# Fitting a minibinder to a bacterial ACB domain

How can a small protein cover a surface that mixes hydrocarbon side chains with charged and polar ones? Burying hydrocarbon is generally favourable, but a polar group stripped of water needs a new partner. A site on a bacterial ACB domain-containing protein poses this problem for a 71-residue minibinder. All structures and outcomes here come from computation, and none has been measured.

Target sequence: MSDLKKKFEAASASVLKAKKDPGNDMKLKLYAHYKQATEGDVKGDKPGFTDFVNRAKYEAWGKLKGMGPDDAMTAYVKLADRVTRED

Starting binder: SDAEDDPSASPWQRFVNRNFATFRRMRRDYRRKVRYGSGLSPEELEDLLRAIQAAHAYLKRGAAQPLRNFQ

Predicted structure:
Amino acid sequence: MSDLKKKFEAASASVLKAKKDPGNDMKLKLYAHYKQATEGDVKGDKPGFTDFVNRAKYEAWGKLKGMGPDDAMTAYVKLADRVTRED
Amino acid sequence: SDAEDDPSASPWQRFVNRNFATFRRMRRDYRRKVRYGSGLSPEELEDLLRAIQAAHAYLKRGAAQPLRNFQ
């Protein structure tokens, strides 16, 4: 397992433990970079109109299309550090 | 002012505003179908109204709540 991947997994665990709510914009950034890092480009059908939260998630993930997994992991780690440091 | 067109609105708020704008268009389209006819049966129109009402309720709830944790 690469050093970056180990940092990414540790960052993900720290985000789950964070007590302070970082706000919806930061939550969408974290989600989108996590999905880009682990699953690549946005895939699947766009959620139906009544599925508001999943539509927001799908849109955020789709904005990262083309970002490579290492870049997505690096960005995620930086975002997670900000969230847990401000806790 | 209308946050839909507010350049200082956050990405989340812009998303919320776009979805409410879509809802308003759906409601307007429904009203036109009722007023001018559409070829839809009374049952099909009732189903469409229920879907629009459900969409509105979901938007209000989703816009008012913080997002849950995710990975």

Each design is made from, and compared with, the best so far, called the working design. All mutations are in the binder.

## p.Tyr58Leu and p.Arg68Asp

What follows when a helix 2 tyrosine becomes leucine and a loop arginine becomes aspartate?

Prediction: The design is more likely to bind, by the model, and both mutations carry forward. The starting binder has no reliable placement on the target. Now Leu58 rests against target Thr50, while Asp68 grazes target Lys27. A compact hydrophobic contact or less repulsion from the lysine could help, but neither mutation is tested alone.

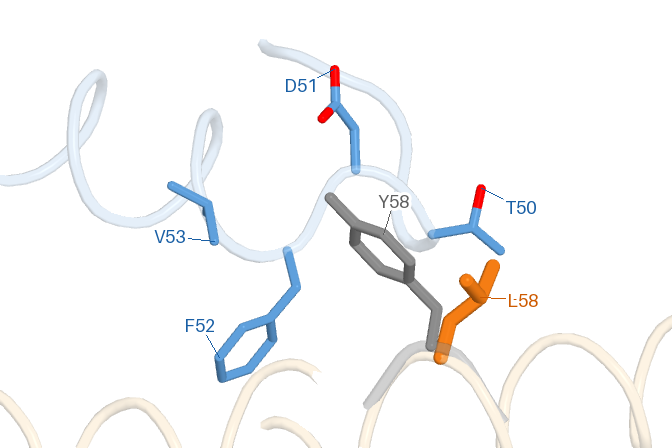
The p.Tyr58Leu site with target Thr50, Asp51, Phe52 and Val53, showing the old side chain in gray, the new in orange and target residues in blue. Throughout, dashed lines are the polar contacts of just the one model drawn; the text counts only contacts that most of the models share.

## p.Gly62Val

What does a branched side chain do in place of this helix 2 glycine?

Prediction: Predicted affinity increases sharply, and Val62 joins the working design. Glycine only brushes target Phe52, whereas valine packs against it, plausibly burying more of the ring. Binder Leu58 also gains Phe52, and binder Phe70 gains target Leu28 and Lys57, although helix 1 gives up some contacts.

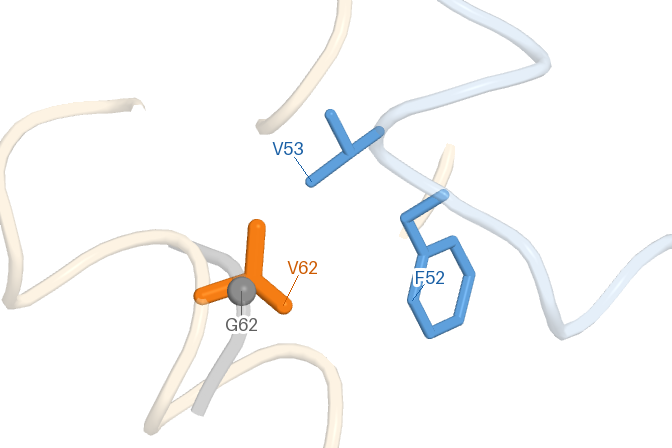
The p.Gly62Val site with target Phe52 and Val53.

## p.Phe15Pro and p.Thr22Glu

How does helix 1 respond to proline and glutamate together?

Prediction: The pair is predicted to be severely damaging. Previously Phe15 lies against target Phe52, Arg55 and Ala56, and Thr22 against target Phe49. The variant cannot be placed with confidence. Proline removes the ring and may disrupt the helix, though glutamate could share the blame.

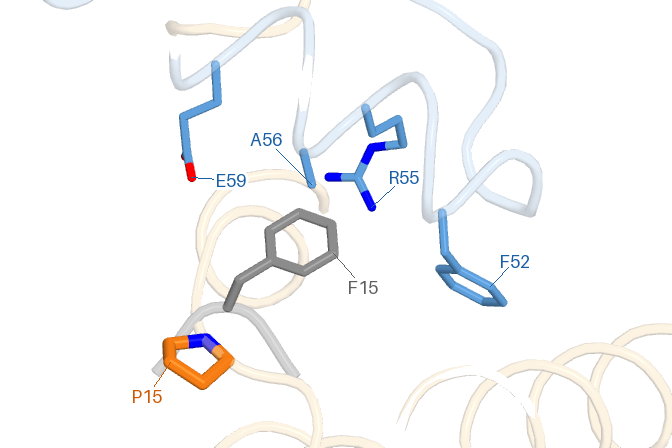
The p.Phe15Pro site, overlaid on the earlier pose, with target Phe52, Arg55, Ala56 and Glu59.

## p.Leu67Ala

What happens when this leucine in the C-terminal loop becomes alanine?

Prediction: The design underperforms greatly in silico. Alanine keeps the backbone hydrogen bonds to target Asn24 and Lys27 but loses leucine's packing on target Asn24, Leu28 and Val53. The loop apparently needs a hydrophobic anchor as well as hydrogen bonds.

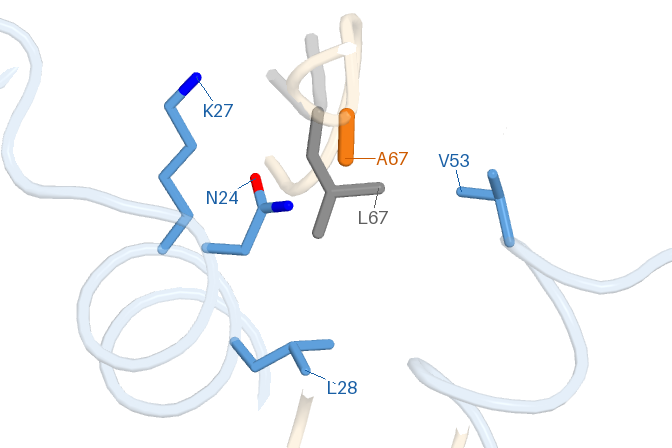
The p.Leu67Ala site with target Asn24, Lys27, Leu28 and Val53.

## p.Trp12Phe

How do two aromatic residues compare near the start of helix 1?

Prediction: Predicted affinity decreases with phenylalanine. Both residues pack against target Asn24, Leu28 and Ala56 and make a backbone hydrogen bond to target Asp25, so the contacts do not explain the drop. Tryptophan's larger ring may fill the space better.

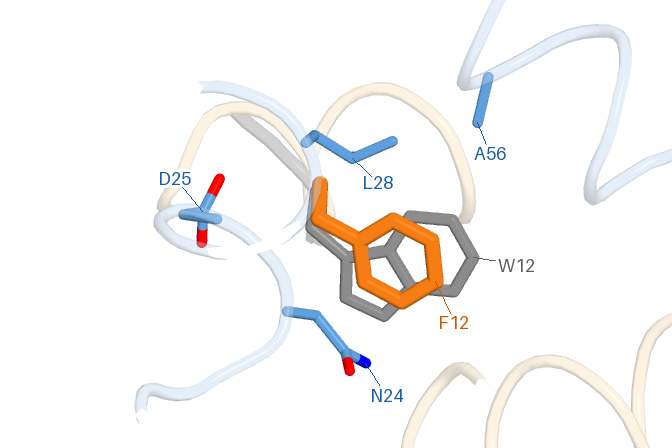
The p.Trp12Phe site with target Asn24, Asp25, Leu28 and Ala56.

## p.Trp12Arg

What if the same position carries a positive charge?

Prediction: The design is far less likely to bind, by the model. No dependable binding mode remains. Arginine could in principle pair with target Asp25, but it probably cannot replace tryptophan's broad face against target Leu28 and Ala56.

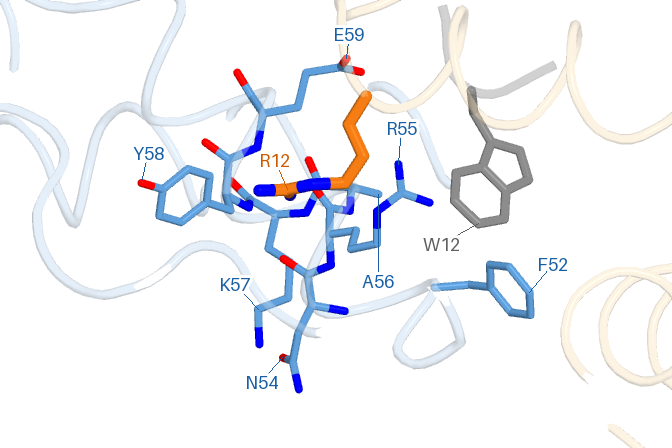
The p.Trp12Arg site, overlaid on the earlier pose, with target residues including Phe52, Arg55, Ala56 and Glu59.

## p.Phe23Asp

How does aspartate fare in place of phenylalanine further along helix 1?

Prediction: Predicted affinity decreases steeply. Phe23 contacts target Phe49 and Phe52, whereas the variant has no convincing placement. Burying a carboxylate against those rings would likely cost hydration without supplying a partner.

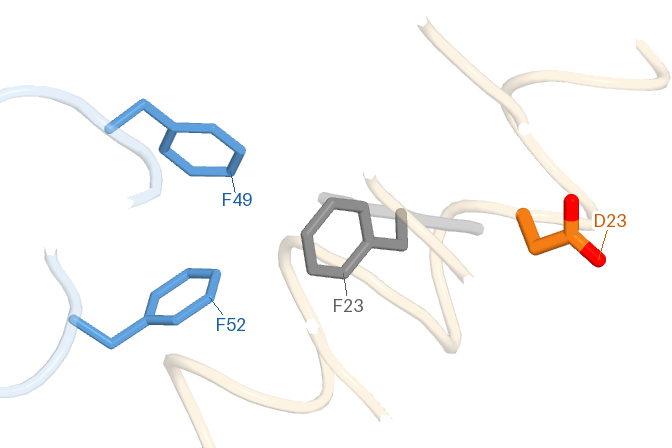
The p.Phe23Asp site, overlaid on the earlier pose, with target Phe49 and Phe52.

## p.Leu59Asn

What comes of exchanging a helix 2 leucine for an amide of similar size?

Prediction: The mutation is predicted to be highly damaging. Leu59 sits against target Phe52, and with asparagine the binder's position becomes uncertain. Polarity seems ill suited to this aromatic contact, and asparagine also favours helices less.

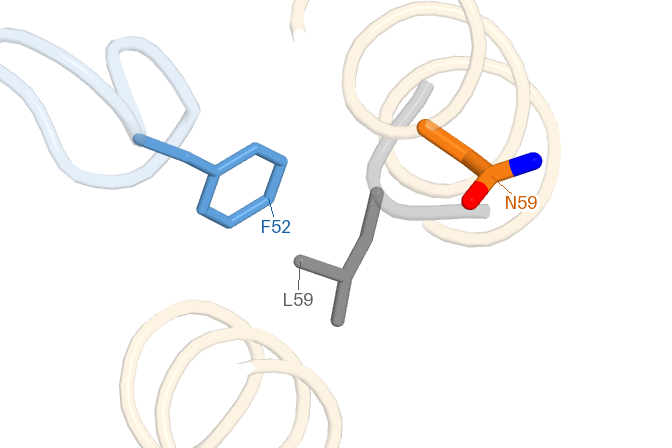
The p.Leu59Asn site, overlaid on the earlier pose, with target Phe52.

## p.Gln71Arg

What does arginine do at the binder's C-terminus?

Prediction: It is predicted to be tolerated, without gain, so glutamine stays. Gln71 skims target Leu16 and Tyr34, and arginine skims only Leu16. Such light contacts may contribute little. Binder Leu58 also loses target Thr50 at no evident cost.

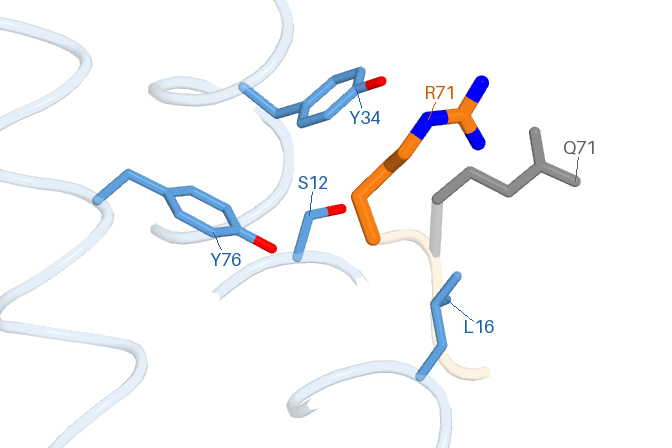
The p.Gln71Arg site with target Ser12, Leu16, Tyr34 and Tyr76.

## p.Thr22Gln

How does a longer polar side chain compare with this helix 1 threonine?

Prediction: The design performs about equally in silico, and threonine is retained. Either residue packs against target Phe49, suggesting that this contact accepts more than one shape.

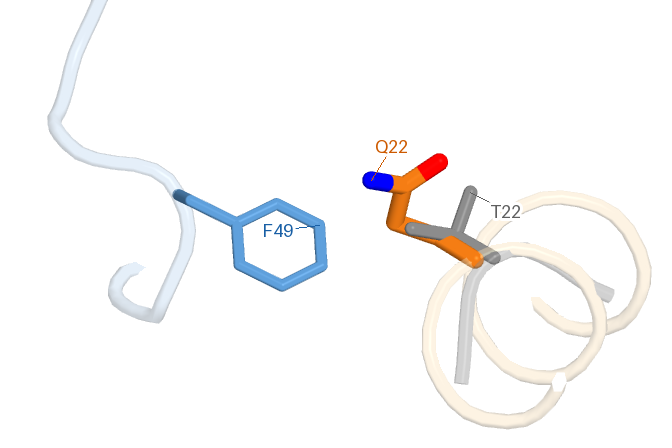
The p.Thr22Gln site with target Phe49.

## p.Phe15Ile

What results when this helix 1 ring becomes a branched hydrocarbon?

Prediction: Predicted affinity decreases greatly. Isoleucine keeps target Ala56 but loses phenylalanine's contacts with target Phe52 and Arg55, and binder Leu58 loses target Thr50. Hydrophobicity alone appears insufficient without the ring's reach and flat face.

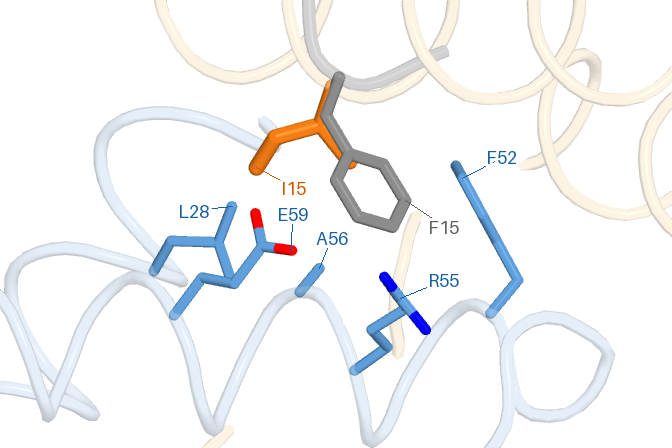
The p.Phe15Ile site with target Leu28, Phe52, Arg55, Ala56 and Glu59.

## p.Phe15Gln and p.Leu67Gln

What is the effect of glutamine in both helix 1 and the C-terminal loop?

Prediction: By the model, binding becomes much less likely. Phe15 had covered target Phe52, Arg55 and Ala56, and Leu67 target Asn24, Leu28 and Val53. No trustworthy arrangement now emerges. Amides probably suit neither patch, but their separate effects are unresolved.

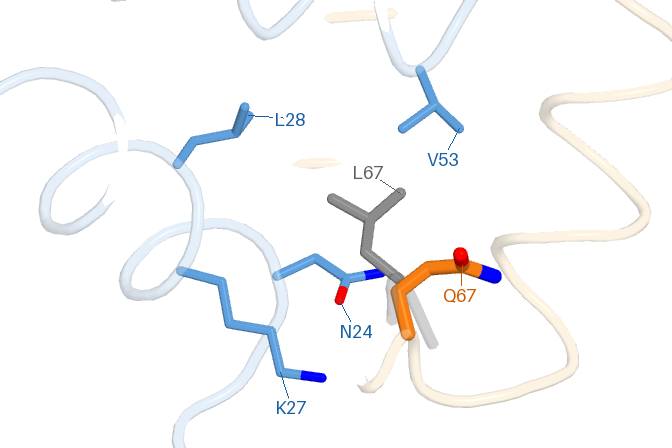
The p.Leu67Gln site with target Asn24, Lys27, Leu28 and Val53.

## p.Phe23Ile

How does isoleucine compare with phenylalanine at this helix 1 position?

Prediction: The mutation is predicted to be advantageous and enters the working design. Isoleucine keeps target Phe49 but gives up target Phe52, as does binder Val62. These losses do not explain the gain. Isoleucine may simply fit more comfortably while, unlike aspartate, keeping the contact nonpolar.

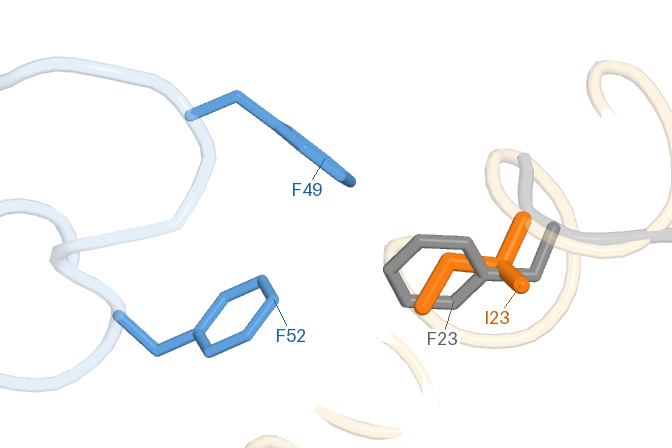
The p.Phe23Ile site with target Phe49 and Phe52.

## p.Asp2Glu and p.Leu59Phe

What follows from a longer acid in the N-terminal loop and a ring in helix 2?

Prediction: The design underperforms by a wide margin in silico. Neither acid makes steady contact with the target. Phe59 meets target Phe52 as leucine does, and binder Val62 regains that ring, so the contacts leave the result unexplained. Crowding by Phe59 is plausible, but its effect is not isolated.

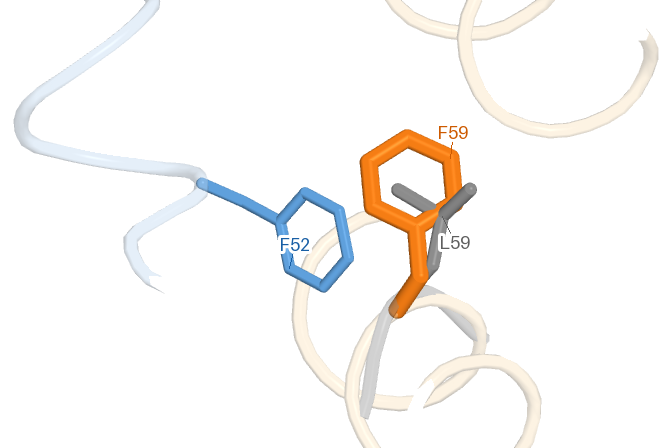
The p.Leu59Phe site with target Phe52.

## p.Leu59Arg

How does arginine fare at the same helix 2 position?

Prediction: Predicted affinity decreases sharply. Leucine's packing on target Phe52 gives way to a poorly defined complex. Arginine can stack on aromatic rings, but this position seems to prefer a compact hydrocarbon.

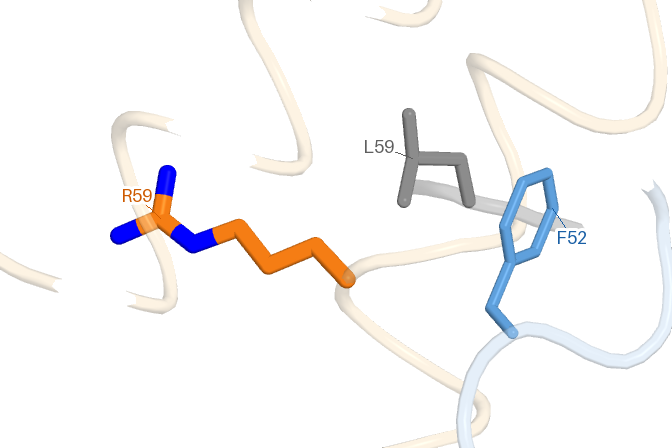
The p.Leu59Arg site, overlaid on the earlier pose, with target Phe52.

## p.Pro66Ala

What happens when this proline in the C-terminal loop becomes alanine?

Prediction: Predicted affinity is essentially unchanged, and proline stays. Both residues make only glancing contact with target Asp21, Asn24 and Lys27. Binder Gln65 gains a backbone hydrogen bond to target Asn24, and binder Val62 regains target Phe52, without net benefit. Proline's rigidity appears dispensable.

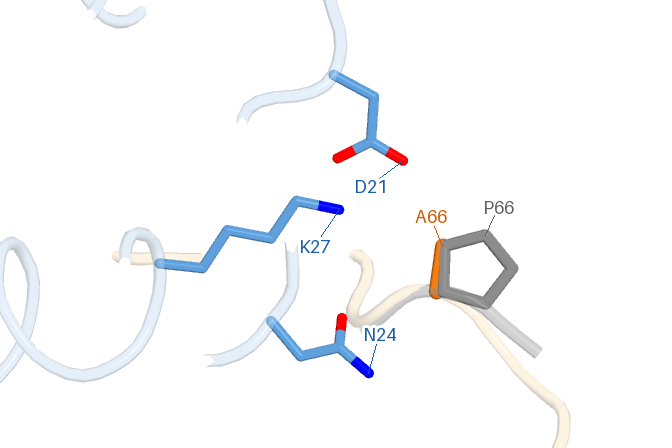
The p.Pro66Ala site with target Asp21, Asn24 and Lys27.

## p.Trp12Asn

What does a small amide do in place of the helix 1 tryptophan?

Prediction: It is predicted to be strongly damaging. Tryptophan spans target Asn24, Leu28 and Ala56, whereas the variant lacks a credible bound position. Together with phenylalanine and arginine, asparagine suggests a need for a large, mostly nonpolar surface.

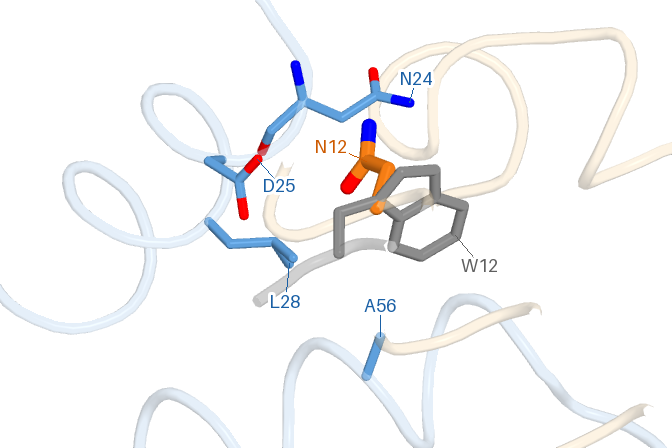
The p.Trp12Asn site, overlaid on the earlier pose, with target Asn24, Asp25, Leu28 and Ala56.

## What this target asks of a binder

The best design overall carries p.Phe23Ile, p.Tyr58Leu, p.Gly62Val and p.Arg68Asp. It far outperforms the start in silico, and its interface is predicted with confidence.

Final binder: SDAEDDPSASPWQRFVNRNFATIRRMRRDYRRKVRYGSGLSPEELEDLLRAIQAAHALLKRVAAQPLDNFQ

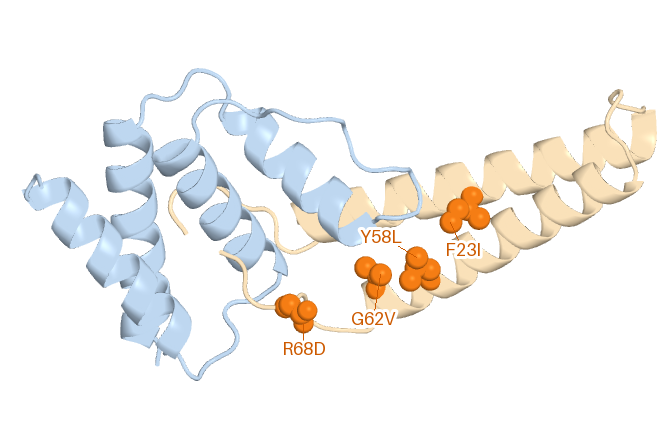
The whole final complex, with the target pale blue, the binder pale orange and side chains that differ from the start as orange spheres.

The predictions favour large aromatic residues early in helix 1: binder Trp12 against target Asn24, Leu28 and Ala56, and binder Phe15 against target Phe52, Arg55 and Ala56. Even hydrophobic substitutes fall short at both.

Around the target's own phenylalanines, they favour moderately sized aliphatic residues. Binder Ile23 and Met26 meet target Phe49, binder Leu58 and Leu59 meet target Phe52, and binder Val62 rests on neighbouring target Val53. From the C-terminal loop, binder Leu67 and Phe70 cover target Leu28 and Val53.

Polar links accompany this packing. Binder Ser10 hydrogen bonds to target Asp25, binder Gln71 to target Ser12, and binder Arg18 forms a salt bridge with target Glu59. Ser10, Arg18, Met26 and Phe70 are never varied, so their importance is untested, while binder positions 22, 66 and 71 each tolerate a substitution.

The predictions argue against charged or small polar side chains at binder positions 12, 23 and 59, against shrinking 12, 15 or 67, and against glycine at 62. Extra bulk at 59 is also suspect. They favour nonpolar side chains sized to each patch, since added contacts alone do not reliably raise predicted affinity.